Side-chain replacements in a minibinder against a cyanobacterial Cys-tRNA(Pro)/Cys-tRNA(Cys) deacylase

Target deacylase: MKTNAARLLDALDIDYGILTYPVDPNNLVAGATADKLGLPHDQVFKTLVIRGDRNGICLAVLAANAQLNLKALAKLTKDRKVLPVPLKEVQPLTGYIRGGVTALACKRHYPTYVDEWIEAHDHIAVSAGMRGAMLWLTPQDYIKATQATVGAIAM

Starting binder, 63 residues: MRLIDRVVRAESEEDDDYIYIRLYRPDRPEPLPFEWGRDGRNSRMARRMLRVLRRLGLLRVVN

Computed backbone of the complex, before any changes:
Amino acid sequence: MKTNAARLLDALDIDYGILTYPVDPNNLVAGATADKLGLPHDQVFKTLVIRGDRNGICLAVLAANAQLNLKALAKLTKDRKVLPVPLKEVQPLTGYIRGGVTALACKRHYPTYVDEWIEAHDHIAVSAGMRGAMLWLTPQDYIKATQATVGAIAM
Amino acid sequence: MRLIDRVVRAESEEDDDYIYIRLYRPDRPEPLPFEWGRDGRNSRMARRMLRVLRRLGLLRVVN
């Protein structure tokens, strides 16, 4: 199975694994995926698509069991206010469908902000860019591949 | 904690296109199911994982 996210990692010579899980289209939350894989909820990371009032679209990456701190993110993006985009806008903006959103290889490059908890584990799981598959890689390689800014964006 | 520290046995399987590795943990009956395409770049973690699992005596190859 080869997604655009996996192709990006290949091009960067990054070592990664692919984990598969059954999809429940009625329960797409990252915590449910963590449960299906038997992984800690803070080792699986979700990607949220965020619009800032000054600087446009960015991606926020944080643990499945965390909430995005909008004020902390806005400070990093240099916006007065940031909000998640409506779900209907996710696919047009990223090329990925809900439950398969990843910061890797979006159809357009967006600034990516990653919560500092990502470095708490030696490997993390993030969406492979499709439902039913996660990428397994080091947080250092993930930050390299996304060119992410690391900050305290979760609460 | 490293993933390998939670594994009690593993199975591997290969077909023409894919490498599969299933890691079994003591606290649940279903495995953690990894897969890779067999091309050289994306199989490096698979090969490393197989070497470690074999060295630890945890690996069974399944046809």
């Amino acid at each position: 199975m080869k997604t655009n996210a996996a192709r990006l990692l290949d091009a960067l010579d990054i070592d990664y694994g692919i984990l598969t899980y059954p999809v429940d289209p009625n329960n797409l939350v990252a915590g449910a995926t963590a449960d299906k894989l038997g992984l800690p909820h803070d080792q699986v990371f979700k990607t949220l698509v965020i619009r800032g009032d000054r600087n446009g679209i960015c991606l926020a990456v944080l643990a499945a069991n965390a909430q995005l701190n909008l004020k902390a993110l806005a400070k990093l993006t240099k916006d007065r206010k940031v909000l998640p985009v409506p779900l209907k806008e996710v696919q047009p903006l990223t090329g990925y469908i809900r439950g398969g959103v990843t910061a890797l290889a979006c159809k357009r490059h967006y600034p990516t902000y990653v919560d500092e908890w990502i470095e708490a584990h030696d490997h993390i799981a993030v969406s492979a860019g499709m439902r039913g598959a996660m990428l397994w890689l080091t947080p250092q390689d993930y930050i390299k591949a996304t060119q992410a800014t690391v900050g305290a964006i979760a609460m | 904690m490293r993933l390998i520290d939670r594994v009690v046995r593993a199975e591997s399987e290969e077909d023409d296109d894919y490498i599969y590795i299933r890691l079994y943990r003591p606290d649940r009956p279903e495995p953690l199911p990894f897969e890779w395409g067999r091309d050289g770049r994306n199989s490096r973690m698979a090969r490393r994982m197989l070497r470690v699992l074999r060295r630890l005596g945890l690996l069974r190859v399944v046809n």

The site centered on the target strand from Gly17 to Thr20, which paired with the binder's third strand, and on neighboring Trp136. The target's acidic Asp10, Asp13 and Asp15 faced the binder's helix, while its Asp35 to Gly38 segment met a binder loop. All structures and binding changes were computed, and none was measured experimentally.

1. In L32S/R41F, the original binder Leu32 had packed against target Leu19 and Leu37, and Arg41 had hydrogen-bonded to the target's Asp10 backbone. The mutant was predicted to lose affinity relative to the starting design. It could not be placed reliably, perhaps because serine left the leucines uncovered or phenylalanine could not supply the hydrogen bond.

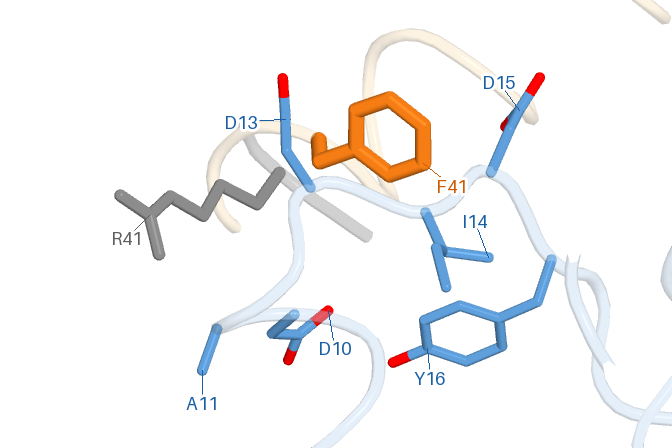
R41F overlaid on the earlier pose near target Asp10 and Asp13, with the old side chain gray, the new one orange and target residues blue. Each close-up shows one of several predicted models, with close polar atoms joined by dashes; the text goes by what most predictions agree on, which may be fewer bonds.

2. L32F/F34L exchanged two binder strand residues: Leu32, on the target's leucine pair, and Phe34, on target Gly17, Leu19 and Trp136. The exchange was judged likely to harm binding. No dependable pose emerged, suggesting that shape mattered here as well as hydrophobicity.

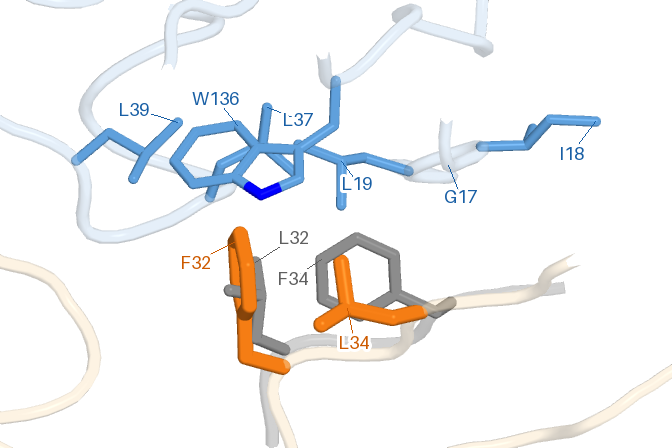
L32F/F34L beside target Leu19, Leu37 and Trp136.

3. Y18L/E35L replaced binder Tyr18, which hydrogen-bonded to the target's Met1 backbone, and Glu35, which paired with target Ile18 and packed against it and Thr20. Predicted affinity trailed that of the starting design. The docking was uncertain; leucine could in principle preserve backbone pairing, but not tyrosine's hydrogen bond.

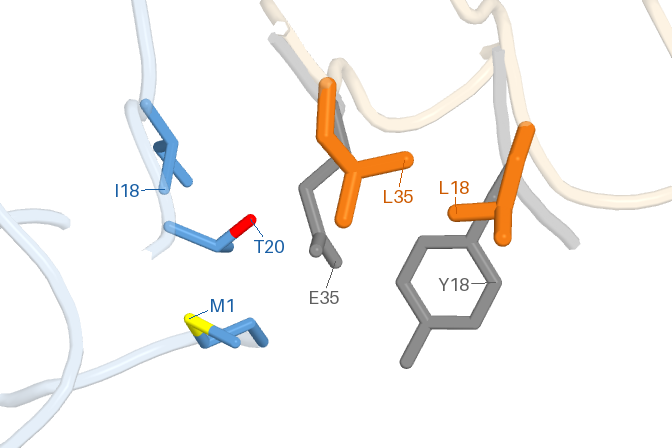
Y18L/E35L with target Met1, Ile18 and Thr20.

4. R2Y/M45K altered binder Arg2, which grazed target Asp122, and Met45, which rested on target Asp15, Tyr16 and Trp136. According to the prediction, the mutant held the target less well. Its placement was unresolved, and lysine's charge may have suited the partly aromatic surface poorly.

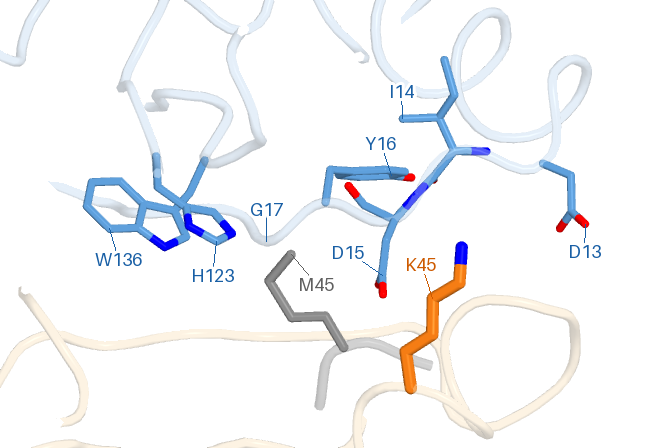
M45K among target Asp15, Tyr16 and Trp136.

5. R6F/L32T changed binder Arg6, in marginal contact with target Gly38 and Leu39, and Leu32, against target Leu19 and Leu37. The replacements reduced computed affinity and left no reliable pose. Threonine was possibly too short and polar for the leucine pair, although R6F could also have contributed.

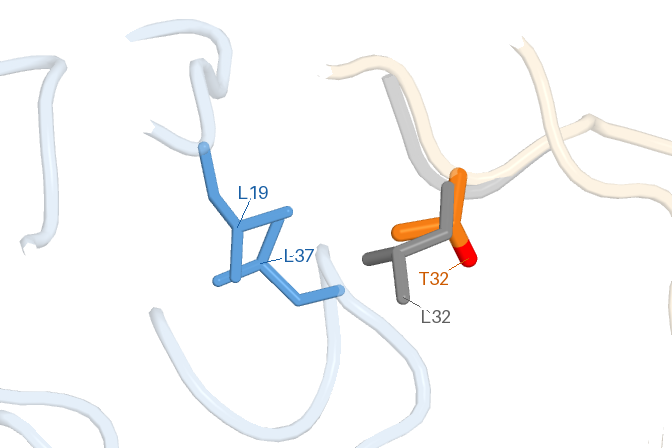
L32T overlaid on the earlier pose beside target Leu19 and Leu37.

6. W36F/N42S shrank binder Trp36, which lay on target Gly17 and hydrogen-bonded to the Tyr16 backbone, and Asn42, which packed against target Tyr16. The predicted effect was favorable, and this became the best design so far. Both packing contacts survived without tryptophan's hydrogen bond, and binder Arg41 gained a backbone hydrogen bond to target Asp10. The smaller side chains may have let the helix settle better.

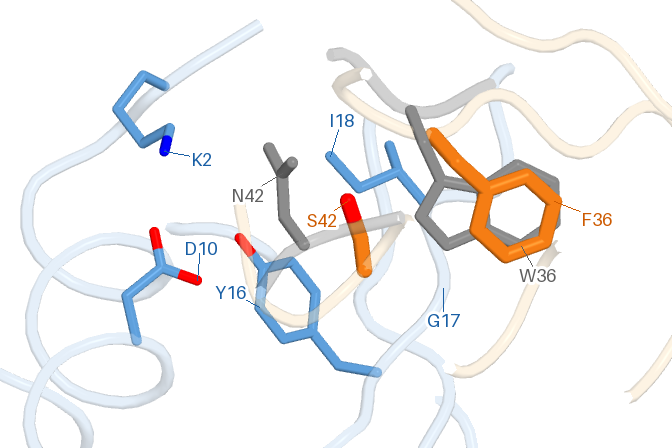
W36F/N42S near target Tyr16 and Gly17.

7. G40F/M45F put rings in place of binder Gly40, only just reaching target Lys2 and Asp10, and Met45, on target Asp15, Tyr16 and Trp136. The mutant was expected to lose much of its affinity. No trustworthy complex resulted. Either rigid ring might have crowded the helix against the target.

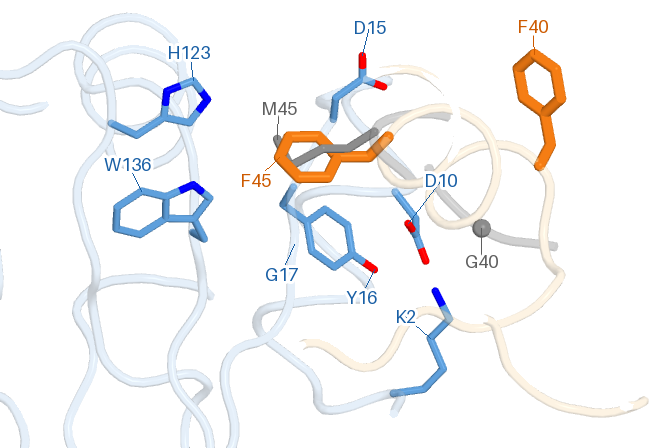
G40F/M45F with target Lys2, Asp10, Tyr16 and Trp136.

8. F34N/F36M removed binder rings from target Leu19 and Trp136 (Phe34) and Gly17 (Phe36). The pair was predicted to be strongly detrimental. The binding mode was undefined, plausibly because neither polar asparagine nor flexible methionine offered a broad hydrophobic face to the target strand.

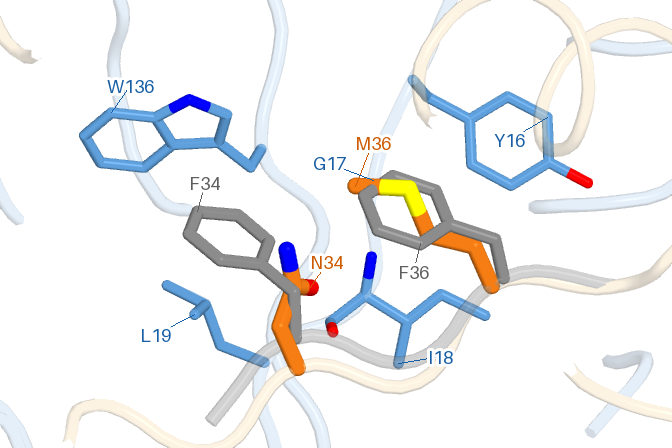
F34N/F36M overlaid on the earlier pose at target Gly17, Leu19 and Trp136.

9. L3S/S42P replaced binder Leu3, against target Trp136, and Ser42, against target Tyr16. Modelled affinity fell far below that of the best design so far, and no pose was credible. Serine may have exposed the target's tryptophan, or proline may have distorted the binder's helix.

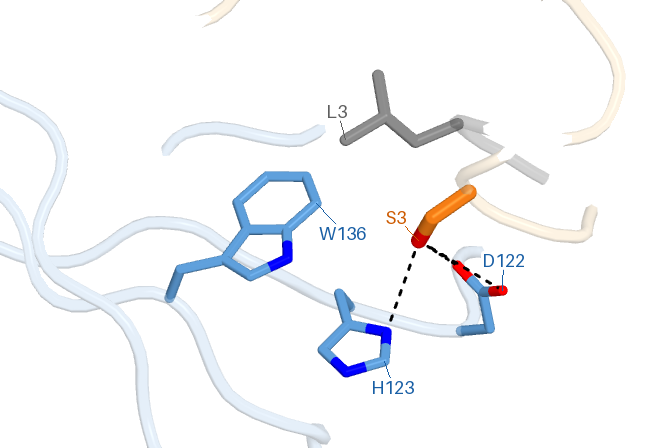
L3S near target His123 and Trp136.

10. R2K/R28K kept the charges of binder Arg2, which brushed target Asp122, and Arg28, which hydrogen-bonded to the target's Asp35 backbone and packed against Gly38. The prediction made the binder worse at holding the target. Lys2 still brushed Asp122 and Lys28 still met Gly38, but the hydrogen bond disappeared, as did binder Arg41's packing on target Asp10. Lysine's shorter reach may have contributed.

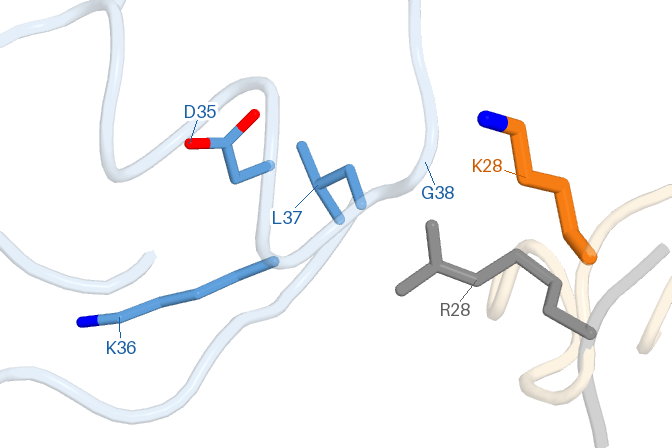
R28K beside target Asp35 and Gly38.

11. F36L/R44I changed binder Phe36, on target Gly17, and Arg44, which formed salt bridges with target Asp13 and Asp15 and hydrogen-bonded to the Asp13 backbone. The replacements lowered predicted affinity, leaving the pose in doubt. Isoleucine could not pair with the acids, and leucine probably covered the glycine less well than a ring.

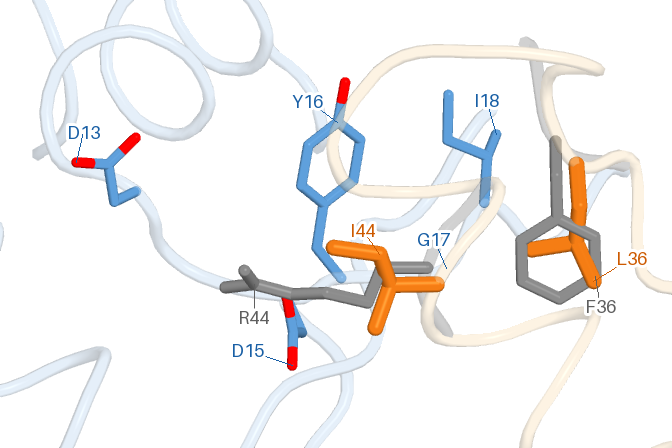
F36L/R44I with target Asp13, Asp15 and Gly17.

12. P33K/L56K replaced binder Pro33, whose backbone hydrogen-bonded to that of target Thr20, and Leu56, a helix residue without steady target contact. The computed effect was strongly favorable, making this the best design so far. Lys33 kept the backbone bond, Lys56 stayed off the interface, and binder Leu32 lost a contact with target Leu39. These contacts did not explain the gain, though removing proline may have regularized the pairing strand.

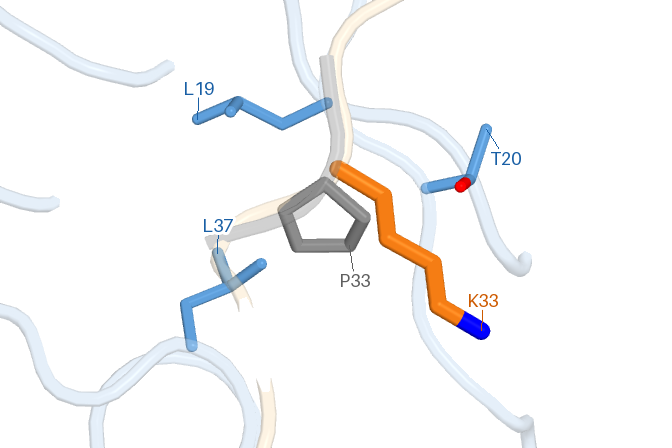
P33K near target Leu19 and Thr20.

13. R6E/R28K altered binder Arg6, which skimmed target Gly38, and Arg28, now hydrogen-bonded to the target's Asp35 and Lys36 backbones. The mutant was predicted to roughly keep the affinity of the best design so far, and was not carried forward. Glu6 made no steady contact, and Lys28 retained only the packing on Gly38. A new backbone hydrogen bond from binder Arg2 to target Asp122 may have offset the losses.

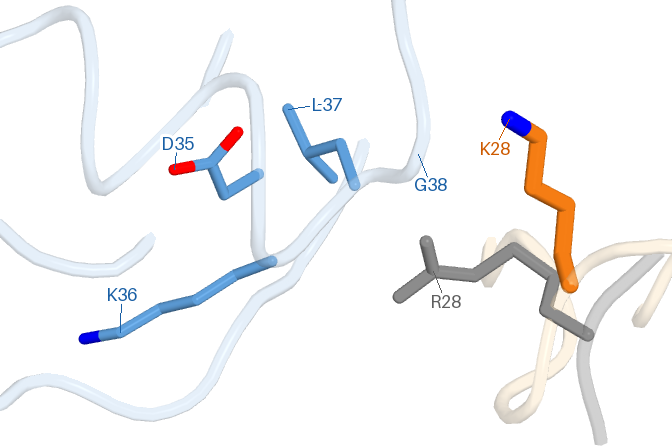
R28K with target Asp35, Lys36 and Gly38.

14. R25Q/R48Y replaced binder Arg25, hydrogen-bonded to the target's Leu37 and Gly38 backbones, and Arg48, salt-bridged to target Asp15. The pair was judged likely to weaken binding. Gln25 kept only the Gly38 bond, and Tyr48 had no lasting contact. Binder Arg41 picked up Asp15, but Arg28 and Arg44 each lost a backbone bond, so the rearrangement apparently did not compensate.

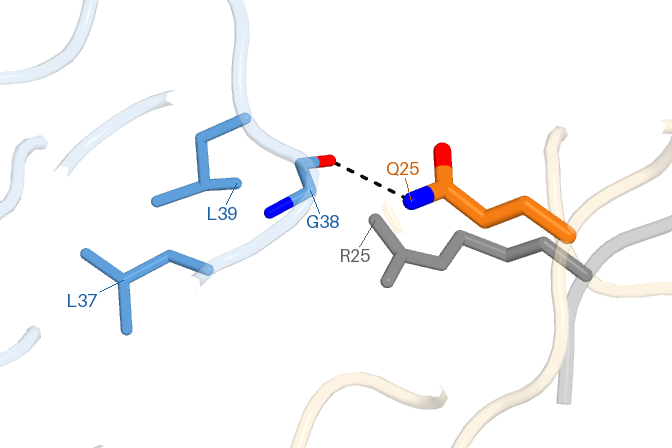
R25Q beside target Leu37 and Gly38.

15. G40K/A46G changed two binder helix residues: Gly40, at the fringe of target Asp10, and Ala46, without steady target contact. Predicted affinity exceeded that of the best design so far, and the mutant took its place. Neither new residue engaged the target steadily, but binder Ser42 traded packing on target Tyr16 for a hydrogen bond to target Lys2. The benefit was probably indirect, perhaps a small helix shift.

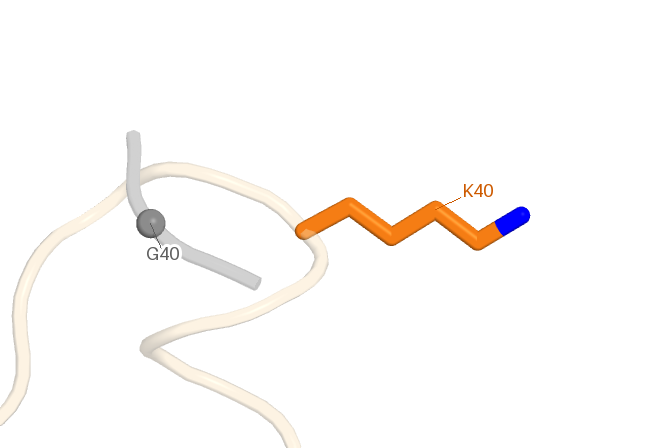
G40K with the previous binder overlaid on the new pose and no target residue near enough to be drawn.

16. R28K/D39N replaced binder Arg28, bonded to the target's Asp35 and Lys36 backbones, and Asp39, salt-bridged to target Lys2. In the prediction, the binder held the target less well. Lys28 again kept only its Gly38 packing, neutral Asn39 merely grazed target Lys2 and Asp10, and binder Ser42 returned from Lys2 to Tyr16. Losing polar contacts at both edges of the site was the likely cause.

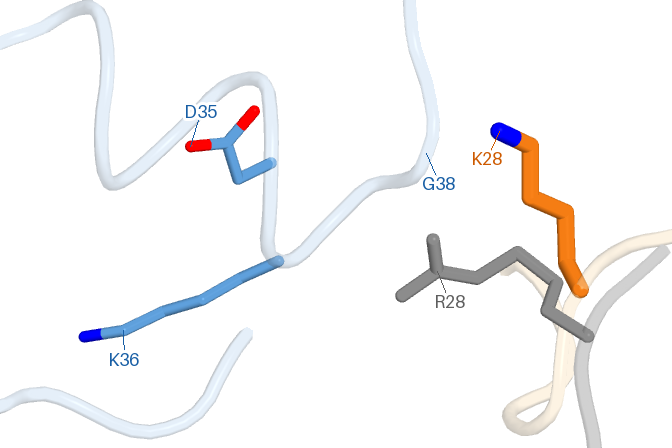
R28K near target Asp35, Lys36 and Gly38.

The best design overall was mutant 15, carrying P33K/W36F/G40K/N42S/A46G/L56K. It had a confidently modelled interface and was predicted to bind far better than the starting design.

Final binder: MRLIDRVVRAESEEDDDYIYIRLYRPDRPEPLKFEFGRDKRSSRMGRRMLRVLRRKGLLRVVN

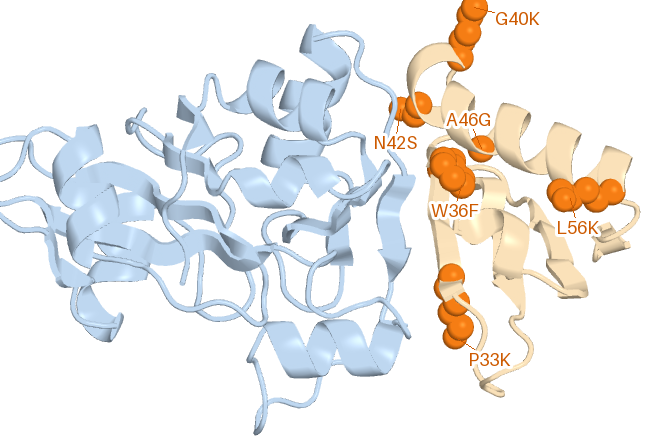
The final complex, with the target pale blue, the binder pale orange and side chains differing from the start as orange spheres.

Because replacements came in pairs, individual preferences remained inferences. The predictions favored a binder strand pairing through positions 33 and 35 with target Thr20 and Ile18, with lysine rather than proline at 33. They favored hydrophobic cover from binder Leu32 on target Leu19 and Leu37, Phe36 on Gly17, and Leu3, Phe34 and Met45 around Trp136.

Around this core, they favored binder arginines at 41, 44 and 48 facing the target's aspartates, and at 25 and 28 reaching the backbone of target residues 35 to 38. Binder Tyr18, Asp39 and Ser42 supplied polar partners for target Met1 and Lys2. Combinations that reshaped Leu32 or Met45, removed the rings at 34 or 36, put phenylalanine at 40 or proline at 42, or removed an interface charge were disfavored.